# A nanobody against a phage head-closure protein

The starting design is a 126-residue nanobody (VHH) directed at a head-closure protein from unclassified Caudoviricetes. All structures and binding effects described here come from computation rather than measurement.

Target: MAKTLPDIYISSEDGWVDLSSASSIPEGTRFDIQVKTSVWVLLHESNTKPSDTETSGRLLSNFPQPTSKATIPTGSLKIWAKARPAGAYTTAVLSLQEV

Starting design: QVQLVESGGGLVQAGDSLRLSCAASGRAFDFAVIGWFRQALGKEREFVAVINLLDGTTYYTDSVKGRFTISRDNAKNTVYLQMNSLKPEDTAVYYCARRPLVYDNDYDEERKYQYWGQGTQVTVSS

Modelled complex:
Amino acid sequence: MAKTLPDIYISSEDGWVDLSSASSIPEGTRFDIQVKTSVWVLLHESNTKPSDTETSGRLLSNFPQPTSKATIPTGSLKIWAKARPAGAYTTAVLSLQEV
Amino acid sequence: QVQLVESGGGLVQAGDSLRLSCAASGRAFDFAVIGWFRQALGKEREFVAVINLLDGTTYYTDSVKGRFTISRDNAKNTVYLQMNSLKPEDTAVYYCARRPLVYDNDYDEERKYQYWGQGTQVTVSS
């Protein structure tokens, strides 16, 4: 059953945020992510929290469009999100949708 | 990474007041939620109070309503827990914790808090 969840605000100071811990989405659930801000978000799939220096992952932003969205398939590991500053802006906003 | 340091704990008598501080390293917490939790000896850690740092909204567990007040000082990047009319059952280690800002009602869910302080002991004698 499709369900829109409350937005998640991730500041650069939050580091890596486990989206299943920060939201009500159970681990392994299919869901869509949309980044609503120009502050970039790096997504990384792993059972353990990535290191502070980890750079591998999908890079999403609301600029340019079509790179602002990702679909997370059923059975995925934990999805970690980290905000990357964009000039003066340090907080990213993510929309999550169960599908 | 955010570091949180609690202070202000101690030994007091029933009916006394204490103010706990949770000082944060780094930039201000404007897009975050700060909660206080406590753990009495031999018990599971439990939710005490929470503040949404963006809009100032607060919530309290029932056993502390009317006695405890959570607040912040923006200039000092510090969250306070003012504890009045202390009771022996308030004896615990008090922890502050930080989570990403999400407008949900899950403020008492420990799994959602990613940064935790080391704790400060509060002991209330009868």
């Amino acid at each position: 059953m499709a369900k829109t969840l409350p937005d998640i605000y991730i500041s650069s100071e939050d580091g890596w945020v486990d989206l299943s811990s920060a939201s009500s989405i159970p681990e392994g659930t299919r869901f869509d992510i949309q980044v609503k801000t120009s502050v970039w978000v790096l997504l990384h799939e792993s059972n353990t929290k990535p290191s502070d220096t980890e750079t591998s992952g999908r890079l999403l932003s609301n600029f340019p469009q079509p790179t602002s969205k990702a679909t997370i398939p059923t059975g995925s590991l934990k999805i970690w999100a980290k905000a990357r500053p964009a000039g003066a802006y340090t907080t990213a906003v993510l929309s999550l949708q169960e599908v | 990474q955010v570091q949180l340091v609690e202070s202000g704990g101690g030994l007091v008598q029933a009916g006394d007041s204490l103010r706990l501080s949770c000082a944060a390293s780094g930039r201000a917490f404007d897009f975050a939620v700060i909660g206080w939790f406590r753990q009495a000896l031999g018990k599971e850690r439990e939710f005490v109070a929470v503040i949404n740092l963006l809009d100032g909204t607060t919530y309290y567990t029932d056993s502390v309503k009317g006695r405890f007040t959570i607040s912040r000082d923006n200039a000092k990047n510090t969250v306070y827990l003012q504890m009045n009319s202390l009771k022996p059952e308030d004896t615990a280690v008090y922890y502050c914790a930080r989570r990403p800002l999400v407008y949900d009602n899950d403020y008492d869910e420990e799994r959602k808090y990613q940064y935790w302080g080391q704790g400060t002991q509060v002991t209330v004698s009868s």

Numbering is sequential along each chain and follows no antibody scheme. The binder meets the target mainly through CDR3, where L101 pairs backbone to backbone with the target's strand residue Y9, and R98 forms a salt bridge with target D14 in a short helix. From CDR1, F31 rests against target Y9 and T91, while R27 forms a salt bridge with target E13.

## Trial 1: Q114H

Binder Q114, in CDR3, hydrogen-bonds to the backbone of target D14 and W16. The predicted verdict on Q114H is much worse binding. No reliable pose emerges; the rigid ring may be unable to reproduce the flexible amide's bonds in these surroundings.

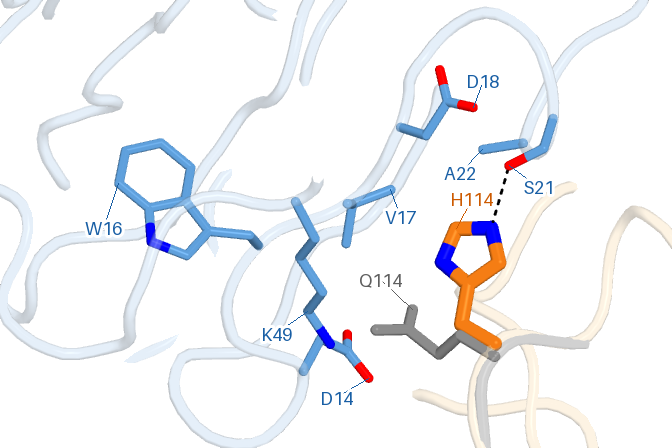
Q114H near target D14 and W16, with the old side chain gray, the new one orange and target residues blue. These views use one predicted model apiece and draw its polar contacts as dashes; the text goes by what most predictions agree on, which may be fewer bonds.

## Trial 2: R27H and Y103M

Binder R27 holds target E13 by a salt bridge and a backbone hydrogen bond, while Y103, in CDR3, lies against target Y9. Introduced together, the replacements have little effect on predicted binding and are not kept.

H27 retains only the backbone bond, M103 merely grazes target P6 and D7, and binder Q1 loses its hold on target D52. The contacts do not explain why these losses cost so little.

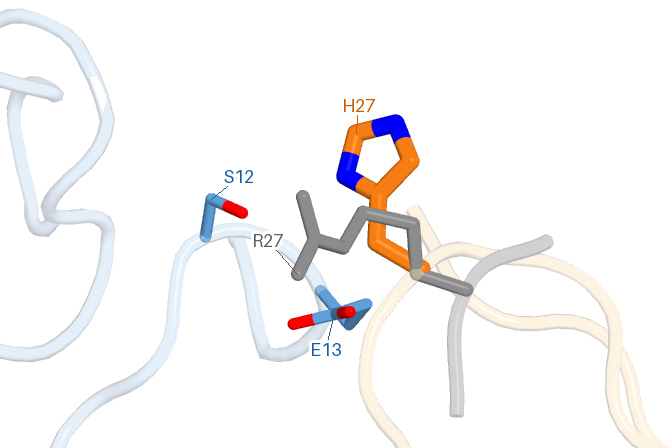
R27H beside target S12 and E13.

## Trial 3: V102T and Y103L

In CDR3, V102 rests on target P6 and I8, and Y103 on target Y9. Per the model, this pair probably impairs recognition severely. The variant has no dependable placement. A hydroxyl on a nonpolar patch could be responsible, as could the loss of an aromatic ring.

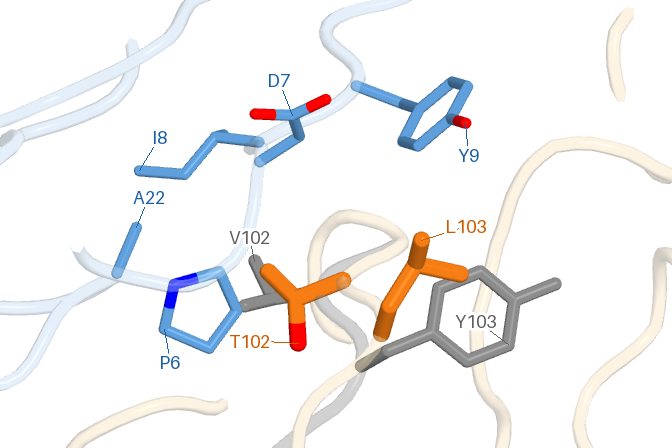
V102T and Y103L near target P6, I8 and Y9.

## Trial 4: R98N and L101I

Binder R98 supplies the salt bridge to target D14, and L101 both packs and pairs backbones with target Y9. The replacements leave a much weaker predicted binder, whose contacts cannot be assigned. Asparagine lacks arginine's charge and reach, and isoleucine branches close to the paired backbone; either might matter.

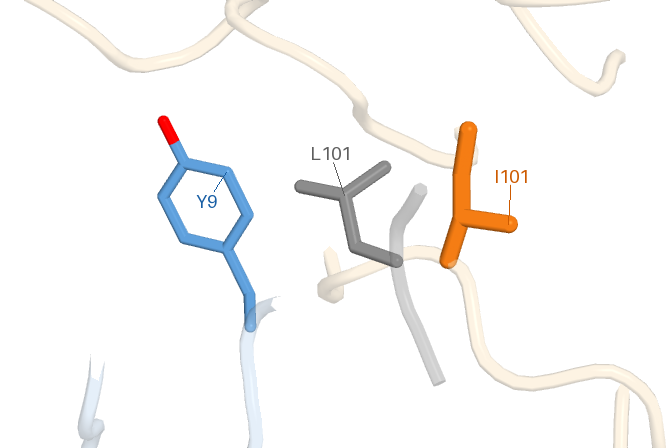
L101I beside target Y9.

## Trial 5: R98S, V102I and Y103W

Binder R98 meets target D14, V102 meets target P6 and I8, and Y103 meets target Y9. Modelled engagement wanes sharply when all three are replaced. No convincing pose remains. Losing the salt bridge is a plausible cause, but cannot be separated from the added bulk at 102 and 103.

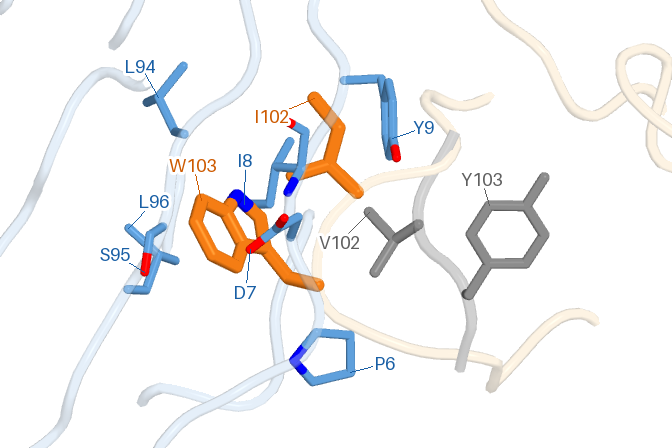
V102I and Y103W, laid onto the earlier design's pose, near target P6, I8 and Y9.

## Trial 6: F31T and Y103F

Binder F31 and Y103 both touch target Y9, and F31 also reaches target T91. The pair is computed to be favorable, and the variant becomes the working design.

T31 and F103 both lie against target Y9. Elsewhere, binder R27 loses its backbone bond to target E13, and binder D106 its bond to target S24. The contacts offer no clear reason for the gain.

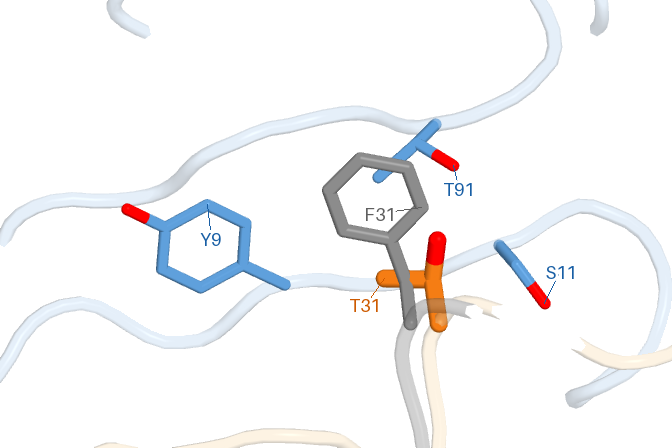
F31T near target Y9, S11 and T91.

## Trial 7: T31Y and D104T

Binder T31 sits against target Y9, while D104, in CDR3, only brushes target P6. The computed verdict is a large loss of binding, with no trustworthy pose. Tyrosine may crowd a site that suits a smaller residue, although removing the charge at 104 could also unsettle the loop.

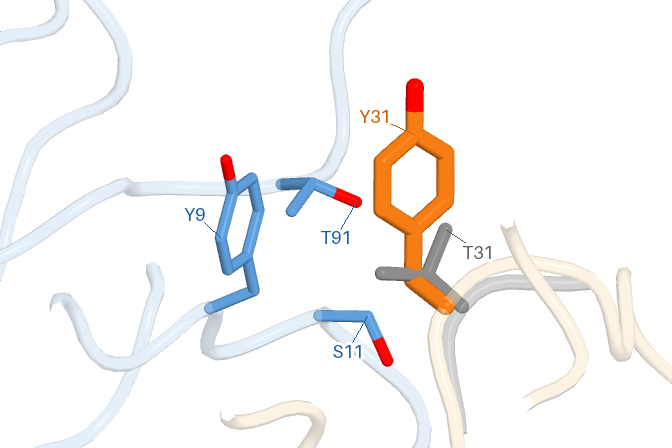
T31Y near target Y9, S11 and T91.

## Trial 8: R98H and F103W

Binder R98 still pairs with target D14, and F103 touches target Y9. In this binder, the replacements greatly impair predicted binding. The variant cannot be placed with confidence. Short, mostly neutral histidine is probably a poor partner for aspartate, but the larger ring at 103 may share the blame.

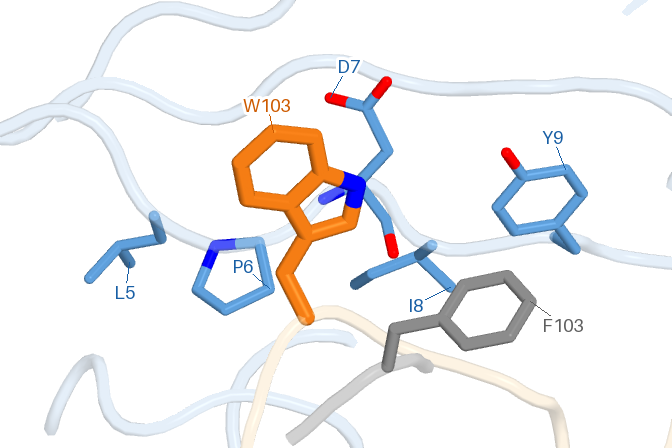
F103W, laid onto the earlier design's pose, beside target L5 through Y9.

## Trial 9: R99M and Y115G

In CDR3, R99 skims target A22. Binder Y115 leans on target D14 and hydrogen-bonds to its backbone and to target K49. The model suggests that replacing both probably damages recognition badly. No firm pose is found. Glycine removes an entire side chain and loosens the backbone, a likely cost, though R99M may contribute.

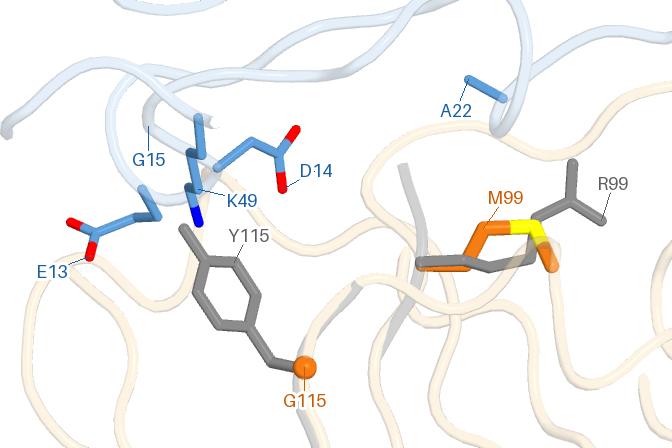
Y115G and R99M, laid onto the earlier design's pose, near target D14, A22 and K49.

## Trial 10: F103Y

Binder F103 lies against target Y9. Restoring tyrosine leaves a stronger predicted binder, which becomes the working design.

Y103 makes the same contact, so the hydroxyl's benefit is unexplained. The working design now differs from the start by F31T alone, which isolates that replacement as favorable in the predictions.

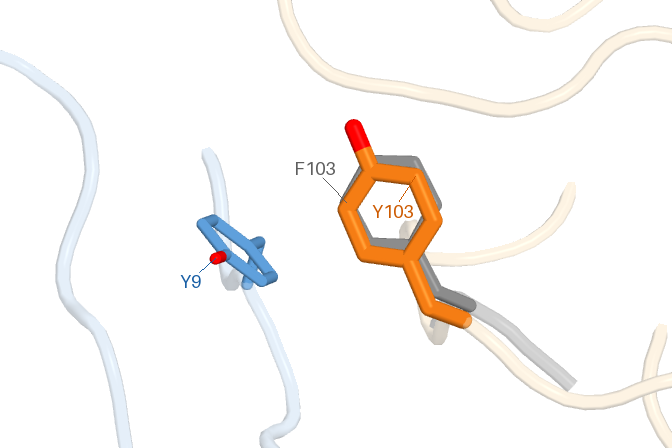
F103Y beside target Y9.

## Trial 11: Q114H

With T31 in place, binder Q114 still bonds to the backbone of target D14 and W16. Predicted engagement by the Q114H variant wanes, and glutamine stays. H114 bonds to target S21 instead, apparently a poor exchange for the backbone bonds.

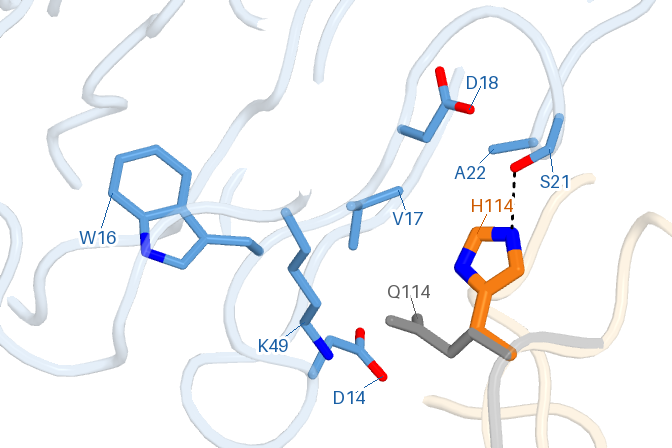
Q114H near target D14, W16 and S21.

## Trial 12: A28R, V102M and K112H

A28, in CDR1, grazes target E13. In CDR3, V102 rests on target P6 and I8, and K112 lightly touches target S21 through S24. The combination is predicted to be favorable, and all three replacements enter the working design.

M102 keeps valine's contacts and extends to target L5 and S23. H112 bonds to the backbone of target S21 and lies against A22 and S23, while R28 only brushes target E13 and T90. Binder R99 gains a bond to the backbone of target A22, and P100 gains packing with target I8 and A22, though binder R111 loses a bond to target S21. Fuller coverage of this patch probably explains the gain, but no single replacement can be credited.

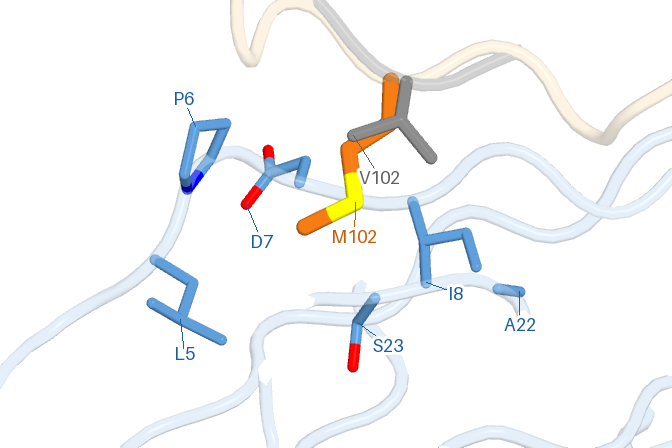
V102M among target L5, P6, I8 and S23.

## Trial 13: Q114H

In the revised CDR3, Q114 retains its bonds to the backbone of target D14 and W16. The modelled verdict on histidine is far worse binding. There is no reliable pose, suggesting that the latest replacements do nothing to accommodate the ring.

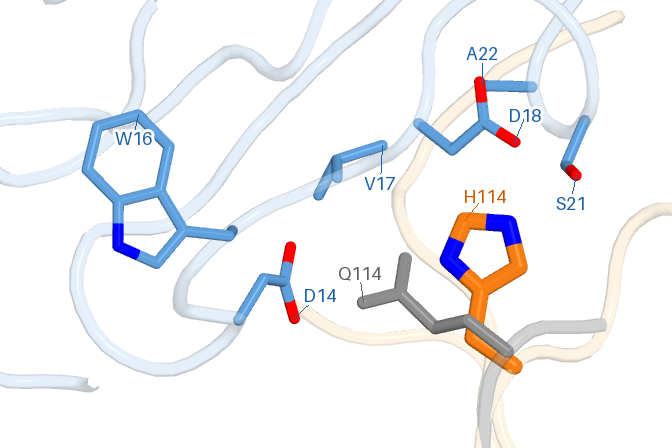
Q114H near target D14, W16 and V17.

## Trial 14: Y103D

Binder Y103 rests against target Y9. When introduced into the working design, Y103D impairs predicted binding and is dropped.

D103 still touches target Y9, hydrogen-bonds to it, and pairs backbones with target D7. However, it also brings a negative charge close to that of D7, and binder M102 loses target L5. Repulsion and lost packing probably outweigh the new bonds.

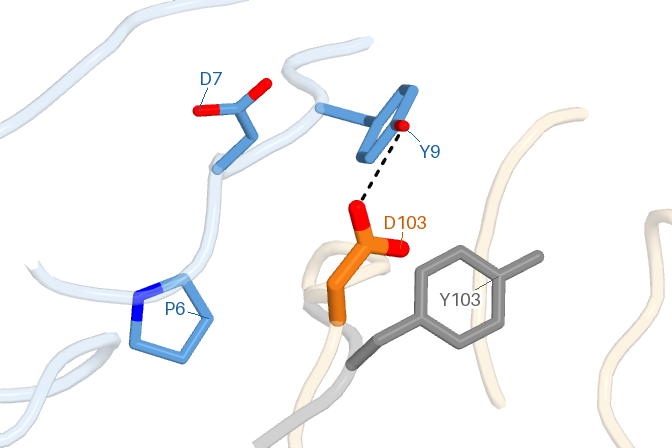
Y103D near target P6, D7 and Y9.

## Trial 15: Q114H and Y115V

Binder Q114 bonds to the backbone of target D14 and W16. Its neighbor Y115 lies against target D14 and bonds to its backbone and to target K49. Per the model, the pair probably enhances recognition, and both replacements are kept.

H114 now bonds to the backbone of target D14 and packs against D14 and V17, while V115 makes no lasting contact. Binder Q1 gains contact with target D14, V2 pairs backbones with target E13, and R27 reaches target T90.

Histidine fares poorly in every trial that leaves tyrosine beside it, so the smaller valine may make room for the ring and the binder's N-terminus. Y115V is untested alone, which leaves open whether histidine helps or is simply tolerated.

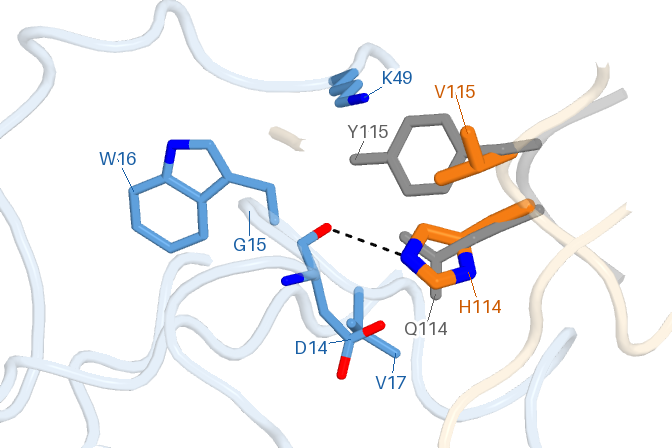
Q114H and Y115V near target D14, W16, V17 and K49.

## Trial 16: T31I and H114K

Binder T31 now touches target Y9 and T91 and hydrogen-bonds to the latter, while H114 engages target D14 and V17. Replacing both leaves a far weaker predicted binder, with no dependable pose. Isoleucine lacks the hydroxyl, and flexible lysine may not pack as the ring does; either could account for the loss.

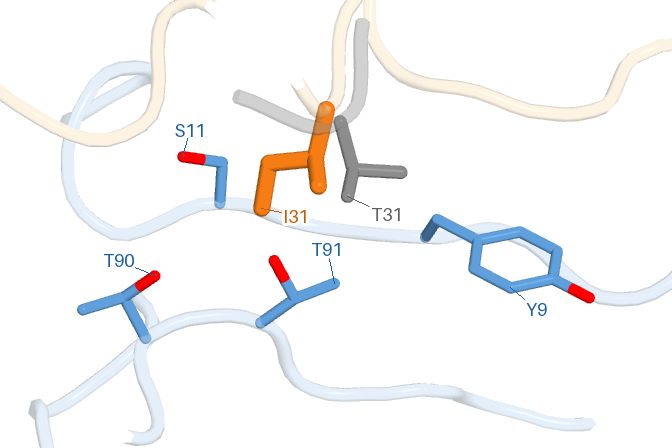
T31I, laid onto the earlier design's pose, near target Y9 and T91.

## The final design

The best design is that of trial 15, carrying A28R, F31T, V102M, K112H, Q114H and Y115V. It is predicted to bind far better than the start, and its interface is modelled with confidence.

Final design: QVQLVESGGGLVQAGDSLRLSCAASGRRFDTAVIGWFRQALGKEREFVAVINLLDGTTYYTDSVKGRFTISRDNAKNTVYLQMNSLKPEDTAVYYCARRPLMYDNDYDEERHYHVWGQGTQVTVSS

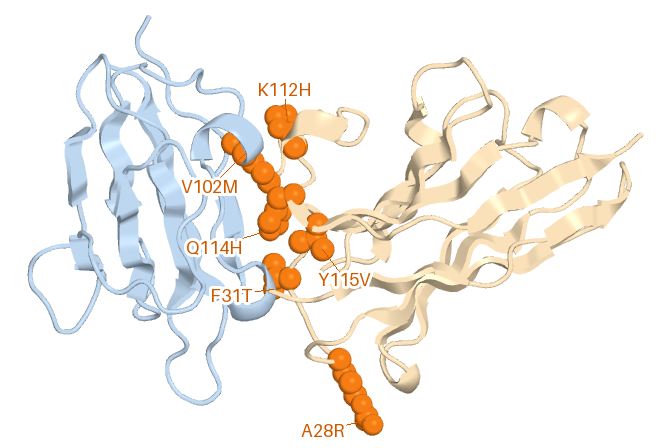
The whole final complex, with the target pale blue, the binder pale orange and side chains that differ from the start as orange spheres.

## What this target wants from a binder

Along target L5 through Y9, the predictions favor backbone pairing supported by nonpolar packing, supplied by binder P100, L101 and a long methionine at 102. Tyrosine is preferred to phenylalanine at 103, and small, polar threonine to phenylalanine at 31, beside target Y9 and T91.

At target D14, they favor a salt bridge from binder R98: every variant lacking it fares far worse, although each carries other replacements. The bridge from binder R27 to target E13 appears more dispensable. Binder position 114 calls for a hydrogen-bonding side chain matched to its neighbor, either glutamine beside tyrosine or, better, histidine beside valine. Near target S21 through S23, the favored design bonds to the backbone through binder R99, R111 and H112.

The predictions argue against a negative charge at binder 103, near target D7, and against binder H114 beside Y115. More tentatively, since these come only in combinations, they disfavor tyrosine or isoleucine at 31, threonine at 102, tryptophan at 103, lysine at 114 and glycine at 115.